Designing a nanobody against Immunity protein 51

The target is Immunity protein 51 from Isosphaeraceae, or possibly one domain of it.

Target sequence: MGGEAYFVAPDACPRRSVSDHVQQLTATGYPCREEADEWGHWVVFDGLESTLNFTVEEGVAVFATFEMAVMNDPPELFDAVERAFAEAGWETGPVEEG

Starting nanobody: EVQLVESGGGVVQPGGSLRLSCVASRIPSKPPVMAWYRQTPGNQRDWLATISDTGLKVYADSVKGRFTVSRDNAKNTVYLQMNSLRPEDTALYYCRDQAFKYWGQGTLVTVSS

Folding the sequences together gives this model.
């Protein structure tokens, strides 16, 4: 099952940059990198099609949308991403079941 | 292809209010996560607010308490209610589906002192 998920940093959450999140995500066994452009702060996973798009306010990541490429990427990626955000103190939004 | 059209901009005095609309050209099968941004000349676009498919709302500190994002999924429309407007709110305002890499033309808000 795939699709879109989102993660929200609560007000009490430690302030972290996208770079801090990339370091944590890479430690999950899925190397990734930030690609910032005029549409956002994207994180792409090496050799995979799924992406994160971070919303940033004054250098601090506050919201993220995860687009899971269910046809091409291992389903374990979502579990790893979800766990990384949970460890960072972020809350997961409702997942659309379809 | 989805196209987004921003509207509702105009000239308003400080302390005034405006309501911006963002209408999608196609009705998606699921409501997308939508966001509002603004841009002044020579600067990057600043994030203002995000609204999820379930109505969760997140705001930038600079607009909390003054701006409210909302949506009407039956009309495929997202709104930005802007109250207590200040001259520094003068900008070109954009809505965006966060799954897509494009910007529309935007709608201009001028707050004249």
């Amino acid at each position: 099952m795939g699709g879109e998920a989102y993660f929200v940093a609560p007000d009490a959450c430690p302030r972290r940059s996208v770079s801090d999140h990339v370091q944590q995500l890479t430690a999950t066994g899925y190397p990734c990198r930030e690609e910032a452009d005029e549409w956002g702060h994207w994180v792409v996973f090496d050799g995979l099609e799924s992406t994160l798009n971070f919303t940033v306010e004054e250098g601090v990541a506050v919201f993220a949308t995860f687009e899971m490429a269910v046809m091409n990427d291992p389903p374990e990626l979502f579990d790893a991403v979800e766990r990384a955000f949970a460890e960072a103190g972020w809350e997961t939004g409702p997942v659309e079941e379809g | 292809e989805v196209q987004l059209v921003e509207s509702g901009g105009g000239v308003v005095q400080p302390g005034g209010s405006l309501r911006l609309s963002c209408v999608a050209s196609r009705i998606p099968s699921k409501p997308p996560v939508m966001a509002w941004y603004r841009q002044t000349p020579g600067n990057q676009r600043d994030w203002l607010a995000t609204i999820s498919d379930t109505g969760l709302k997140v705001y930038a500190d600079s607009v909390k308490g003054r701006f409210t994002v909302s949506r009407d999924n039956a009309k495929n429309t997202v709104y930005l209610q802007m109250n207590s407007l200040r001259p520094e709110d003068t900008a070109l305002y954009y809505c965006r589906d966060q799954a897509f890499k494009y910007w529309g033309q935007g709608t201009l808000v001028t707050v004249s002192s």

The target site spans strands carrying Glu4, Tyr6, Trp42, Asn53, Thr55, Phe63 and Thr65, and loops carrying Glu35, Asp37, Trp39 and Glu97. Numbering is sequential along each chain, with no antibody scheme applied. All structures and binding effects here are model predictions, and experiments might show otherwise. Each step changes the parent, meaning the best binder so far.

Step 1. Problem: Binder Ser52 and Leu56, in CDR2, both rest against target Tyr6. Is the design a worse predicted binder after Ser52Met and Leu56Phe? Solution: No, it is about the same, and the parent stays. Met52 touches target Tyr6 and Phe63, while Phe56 shifts to target Val8, Pro94 and Val95. The hydrogen bond to Tyr6 passes from binder Thr54 to Asp53. The larger side chains seem to rearrange contacts without net benefit.

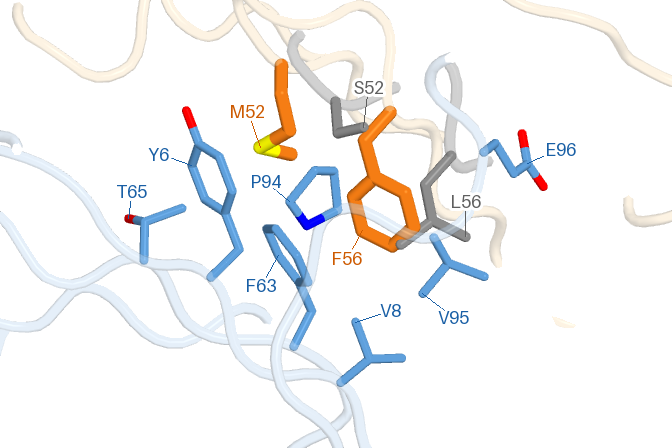
Ser52Met and Leu56Phe near target Tyr6, Val8, Phe63, Pro94 and Val95, with old side chains gray, new ones orange and target residues blue. The close-ups each come from a single predicted structure, whose polar contacts are dashed; the text follows the consensus of the predictions, so the two can differ.

Step 2. Problem: Binder Val58 in CDR2 lies against target Phe63, and Ala99 in CDR3 only grazes target Glu67. Are Val58Ile and Ala99Phe tolerated without loss of predicted affinity? Solution: Yes, it even improves, and both are carried forward. Ile58 keeps the Phe63 contact, and Phe99 settles against target Glu4 and Thr65, although binder Lys101 loses its backbone hydrogen bond to target Trp39. The ring plausibly covers surface that alanine cannot reach, but either change could contribute.

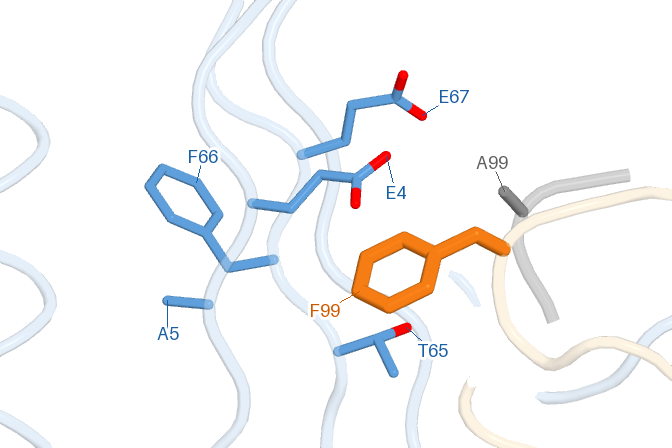
Ala99Phe near target Glu4, Thr65 and Glu67.

Step 3. Problem: Binder Val33 in CDR1 contacts target Phe63. Is predicted binding impaired by Val33Met? Solution: Yes, it is impaired. Met33 reaches target Thr65 as well as Phe63, but a hydrogen bond from binder Ser52 to target Tyr6 disappears. A longer side chain may crowd this spot.

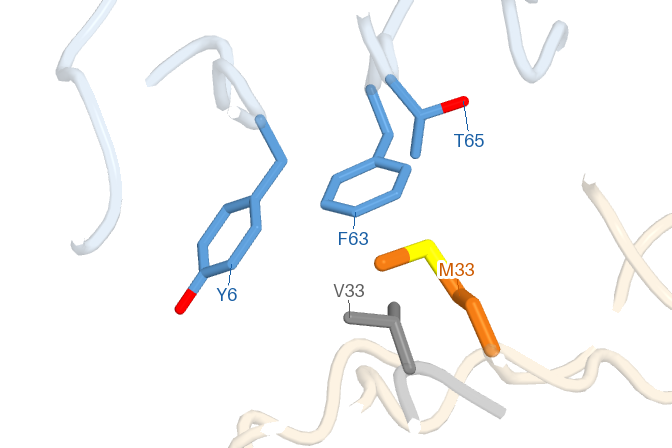
Val33Met near target Tyr6, Phe63 and Thr65.

Step 4. Problem: Binder Val33 sits against target Phe63, and Asp53 in CDR2 only brushes target Tyr6. Do Val33Trp and Asp53Val weaken predicted binding? Solution: Yes, greatly. The variant cannot be placed reliably on the target, so its contacts are unknown. Tryptophan may be too bulky here, in keeping with methionine, though Asp53Val could share the blame.

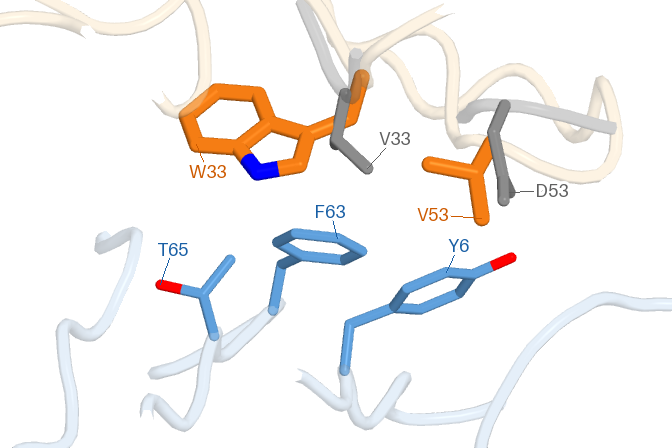
Val33Trp and Asp53Val, laid onto the parent's pose, near target Tyr6, Phe63 and Thr65.

Step 5. Problem: Binder Lys101 in CDR3 forms a salt bridge with target Asp37 and lies against target Trp39 and Trp42. Does Lys101Val help or hurt predicted binding? Solution: It hurts. Val101 retains only Trp39, which binder Tyr37 now also touches. Lysine probably suits this acidic, aromatic patch because it offers a positive tip on a long nonpolar stem.

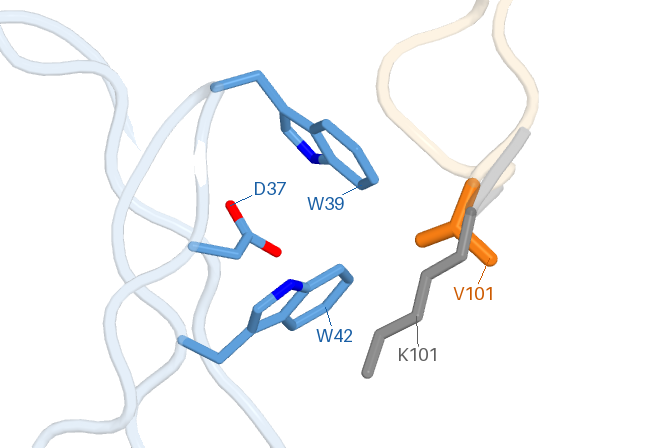
Lys101Val near target Asp37, Trp39 and Trp42.

Step 6. Problem: Binder Phe99 rests on target Glu4 and Thr65. Is the design a worse predicted binder after Phe99Ile? Solution: Yes, it is worse. Ile99 keeps Thr65 but loses Glu4, suggesting that a hydrophobic side chain also needs the ring's reach or shape.

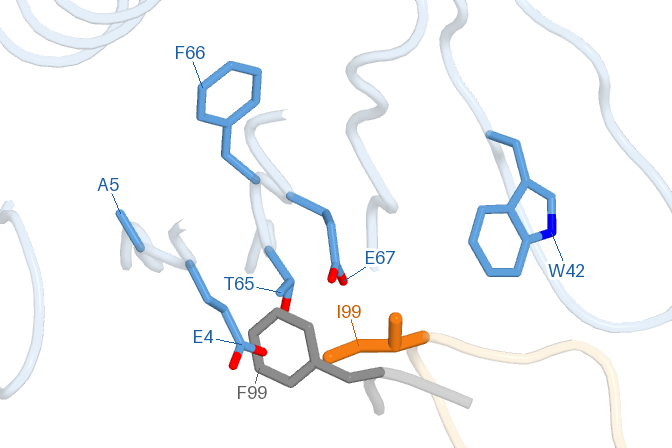
Phe99Ile near target Glu4 and Thr65.

Step 7. Problem: Binder Gln98 in CDR3 hydrogen-bonds to target Thr55. Is Gln98Glu tolerated without loss of predicted affinity? Solution: Yes, it improves greatly, and this becomes the parent. The Glu98 backbone hydrogen-bonds to target Asn53 and Thr65. Binder Val33 gains target Thr65, and binder Lys101 gains a salt bridge to target Glu35, while one between binder Lys30 and target Glu4 is lost. Since the new acid has no salt bridge of its own, it may work by reseating the loop.

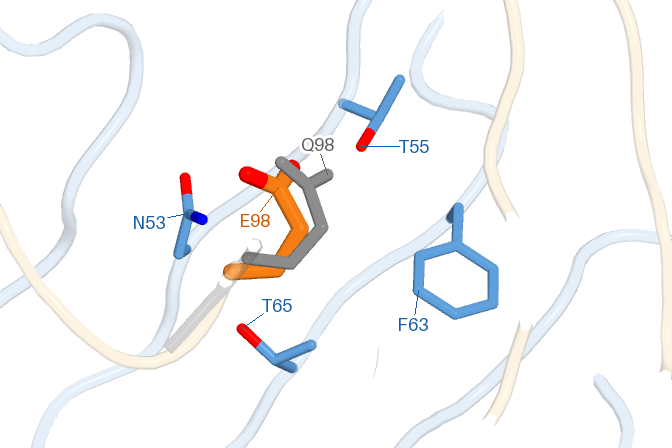
Gln98Glu near target Asn53, Thr55 and Thr65.

Step 8. Problem: Binder Glu98 bonds through its backbone to target Asn53 and Thr65, and Tyr102 in CDR3 skims target Trp39. Is predicted binding impaired by Glu98Met and Tyr102Lys? Solution: Yes, severely. Yet Met98 keeps those backbone bonds, and Lys102 skims Trp39 as before. The contacts do not explain the drop, and either change may be responsible.

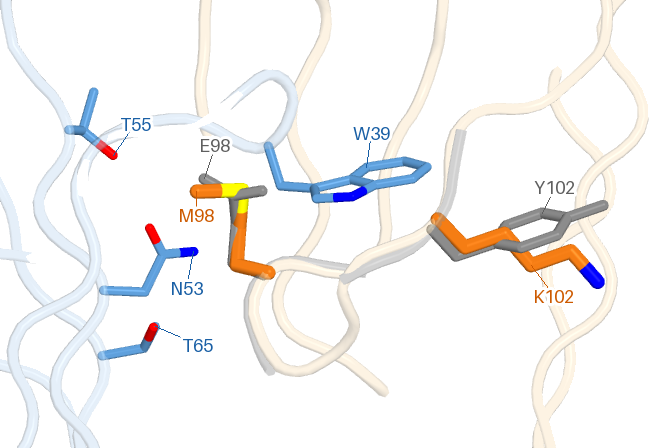
Glu98Met and Tyr102Lys near target Trp39, Asn53 and Thr65.

Step 9. Problem: In CDR2, binder Thr50 touches target Phe63, while Ser52 touches and hydrogen-bonds to target Tyr6. Do Thr50Ile and Ser52Asn weaken predicted binding? Solution: Yes, greatly, and no trustworthy binding geometry emerges. Size at position 52 alone is an unlikely explanation, since methionine is accommodated in step 1. Burying asparagine's amide or replacing threonine's hydroxyl might matter, but these cannot be separated.

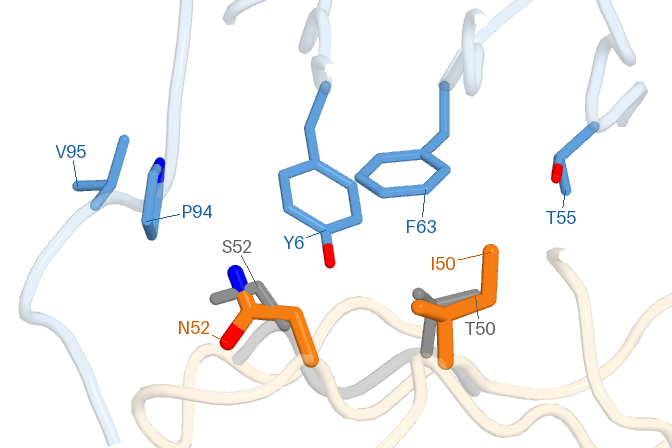
Thr50Ile and Ser52Asn near target Tyr6 and Phe63.

Step 10. Problem: Binder Arg96 in CDR3 hydrogen-bonds to the backbone of target Trp39. Does Arg96Met help or hurt predicted binding? Solution: It hurts badly. Met96 makes no lasting target contact. Among other shifts, binder Glu98 loses its bond to target Asn53, and binder Val33 leaves target Thr65. Methionine lacks arginine's charge and hydrogen-bond donors, which probably help anchor CDR3.

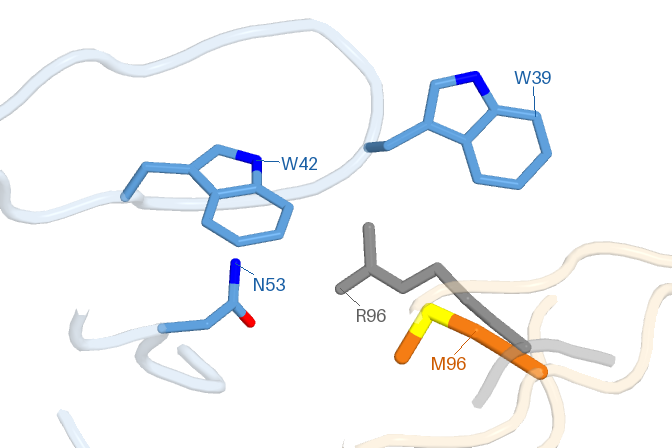
Arg96Met near target Trp39, Trp42 and Asn53.

Step 11. Problem: Binder Pro32 in CDR1 has no consistent contact with the target. Is the design a worse predicted binder after Pro32Lys? Solution: No, it is better, and the change is kept. Lys32 lies along target Glu4 and hydrogen-bonds to its backbone. Binder Val33 also gains target Tyr6, and binder Asp61 packs against target Glu57. Lysine's reach and charge plausibly suit this acidic edge, and removing proline may free the loop.

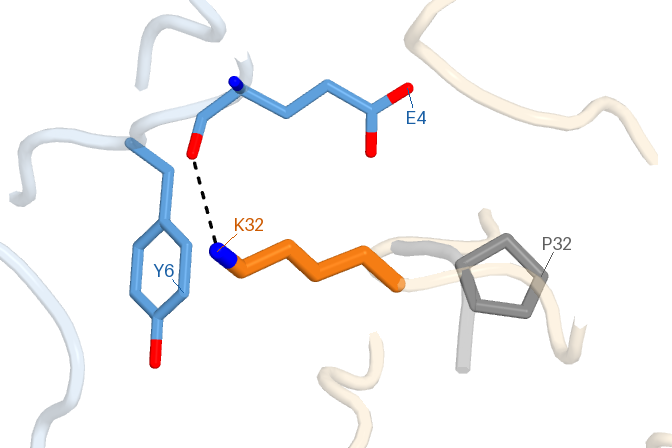
Pro32Lys near target Glu4 and Tyr6.

Step 12. Problem: With Lys32 in place, binder Arg96 still bonds to the backbone of target Trp39. Is Arg96Met tolerated in this parent without loss of predicted affinity? Solution: No, much is lost. Met96 again fails to engage the target. Binder Lys101 gains target Asn53, but binder Glu98 loses its backbone bonds to target Asn53 and Thr65. The repeat strengthens the inference that arginine supports neighbouring contacts.

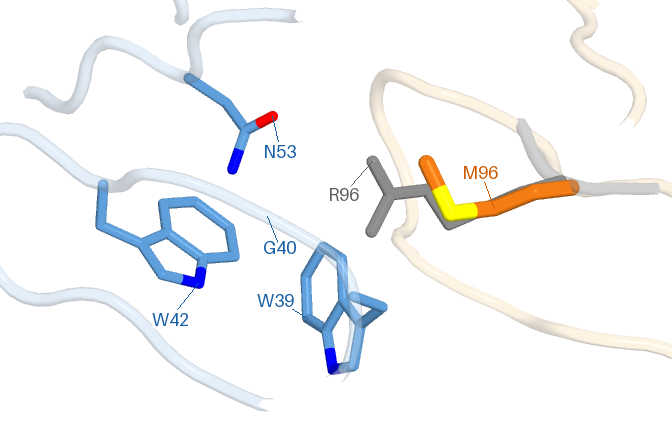
Arg96Met near target Trp39, Gly40, Trp42 and Asn53.

Step 13. Problem: Binder Phe99 covers target Glu4 and Thr65. Is predicted binding impaired by Phe99Tyr? Solution: Yes, severely. Tyr99 keeps those contacts, adds target Ala5 and Phe66, and hydrogen-bonds to the Ala5 backbone. Binder Lys32 even gains a salt bridge to Glu4. These contacts do not account for the result; perhaps burying the hydroxyl costs more than its bond repays.

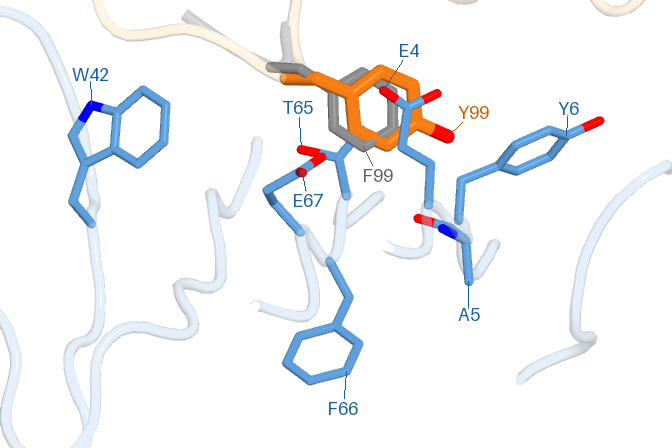
Phe99Tyr near target Glu4, Ala5, Thr65 and Phe66.

Step 14. Problem: Binder Gly55 in CDR2 grazes target Glu97, and Arg96 bonds to the backbone of target Trp39. Do Gly55Lys and Arg96Asn weaken predicted binding? Solution: Yes, greatly. Neither new residue holds a target contact. Binder Glu98 loses target Asn53, and binder Lys101 loses target Glu35. The resemblance to Arg96Met suggests that a short polar residue cannot replace arginine either, though Gly55Lys may contribute.

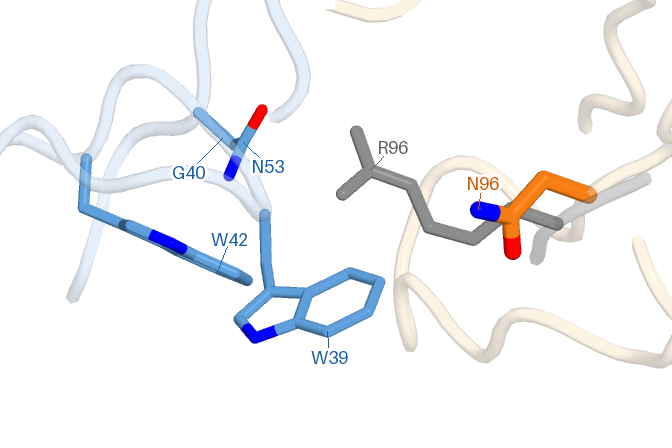
Arg96Asn near target Trp39, Trp42 and Asn53.

Step 15. Problem: Binder Ser52 sits against target Tyr6. Does Ser52Ala help or hurt predicted binding? Solution: It hurts. Ala52 still touches Tyr6, so the contacts offer no clear explanation. Serine's hydroxyl, which bonds to Tyr6 in some earlier parents, may add something that a methyl group cannot.

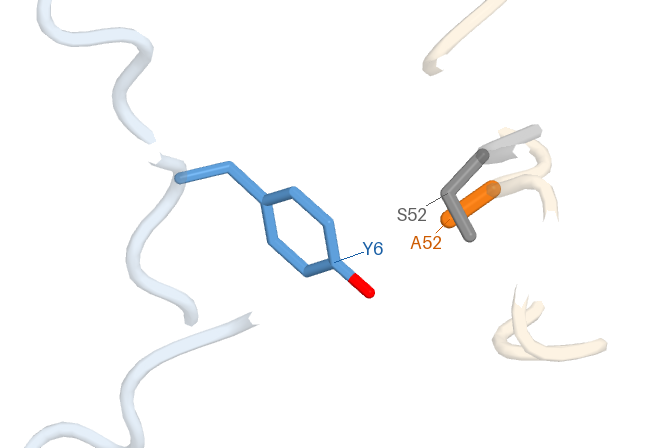
Ser52Ala beside target Tyr6.

Step 16. Problem: Binder Ile58 contacts target Phe63, and Phe99 contacts target Glu4 and Thr65. Is the design a worse predicted binder after Ile58Val and Phe99Gly? Solution: Yes, far worse. Val58 keeps Phe63, but Gly99 hardly meets the target. Binder Lys101 loses its salt bridge to target Asp37, and binder Asp97 comes near the like-charged target Glu4. Lost ring packing and a looser loop are plausible causes, though Ile58Val is not tested alone.

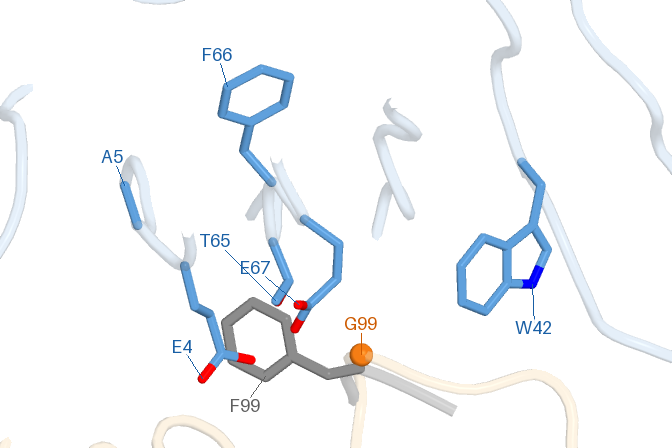
Phe99Gly near target Glu4, Trp42, Thr65 and Glu67.

Step 17. Problem: Binder Glu98 bonds through its backbone to target Asn53 and Thr65, while Phe99 lies on target Glu4 and Thr65. Are Glu98Val and Phe99Tyr tolerated without loss of predicted affinity? Solution: No, it falls sharply. Val98 disengages, Tyr99 touches target Glu4, Thr65 and Glu67, and binder Lys101 loses target Glu35. Phe99Tyr alone already causes a large predicted drop, so valine's share is uncertain.

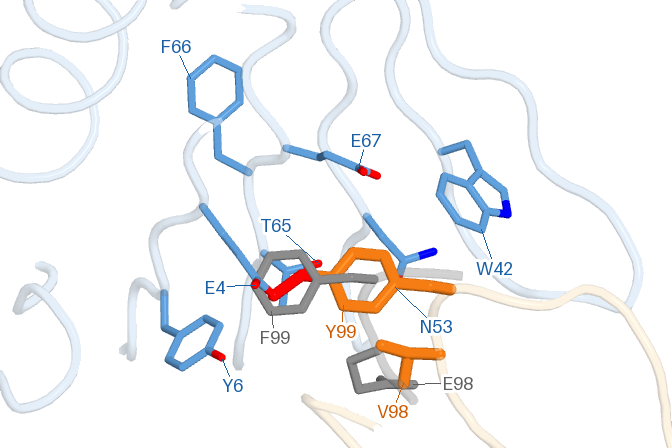
Glu98Val and Phe99Tyr near target Glu4, Asn53, Thr65 and Glu67.

Step 18. Problem: Binder Phe99 presses against target Glu4 and Thr65. Is predicted binding impaired by Phe99Gln? Solution: Yes, severely. Gln99 hydrogen-bonds to Glu4 and touches target Glu67, but gives up Thr65, and binder Lys101 loses its salt bridge to target Glu35. Despite its polar surroundings, this position appears to prefer a nonpolar ring.

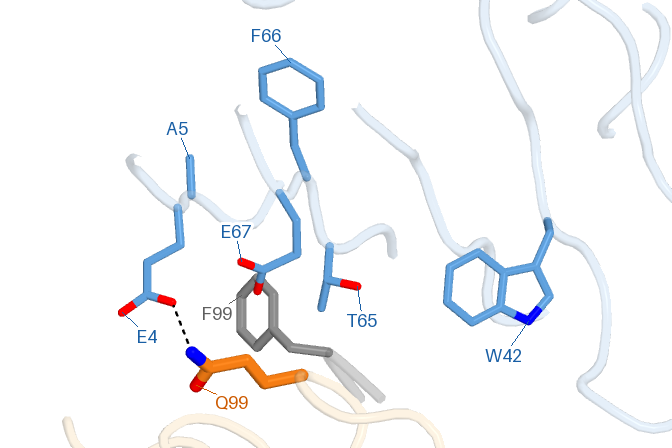
Phe99Gln near target Glu4, Thr65 and Glu67.

The best design is the one from step 11, carrying Pro32Lys, Val58Ile, Gln98Glu and Ala99Phe. It is predicted to bind far better than the starting nanobody, with a confidently modelled interface.

Final nanobody: EVQLVESGGGVVQPGGSLRLSCVASRIPSKPKVMAWYRQTPGNQRDWLATISDTGLKIYADSVKGRFTVSRDNAKNTVYLQMNSLRPEDTALYYCRDEFFKYWGQGTLVTVSS

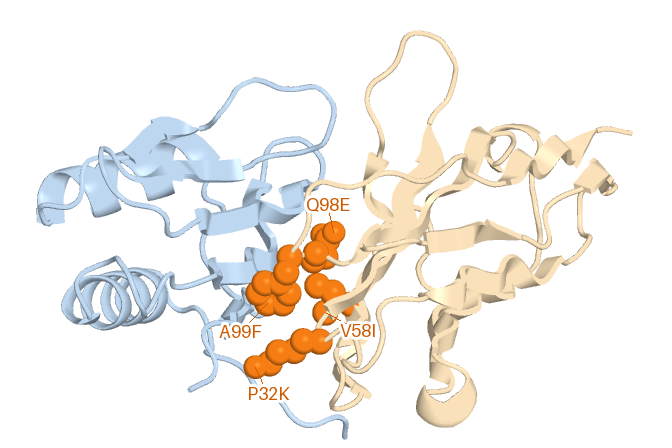
The whole final complex, with the target pale blue, the binder pale orange and side chains that differ from the start as orange spheres.

In CDR3, the predictions favor Arg96 to reach the backbone of target Trp39, Glu98 beside target Asn53 and Thr65, Phe99 over target Glu4 and Thr65, and Lys101 to pair with target Glu35 and Asp37. In CDR1 they favor Lys32 along target Glu4 and a compact Val33 against target Tyr6, Phe63 and Thr65. In CDR2, Ser52 meets target Tyr6, while Thr50 and Ile58 meet target Phe63, though neither of those two is tested alone. Framework Trp47 and Trp103 supply further packing but are never varied.

The predictions argue against enlarging binder position 33, removing the positive side chains at 96 or 101, trimming 52 to alanine, or replacing Phe99 with a smaller or more polar residue, even tyrosine. Extra contacts alone do not reliably signal better predicted binding to this target.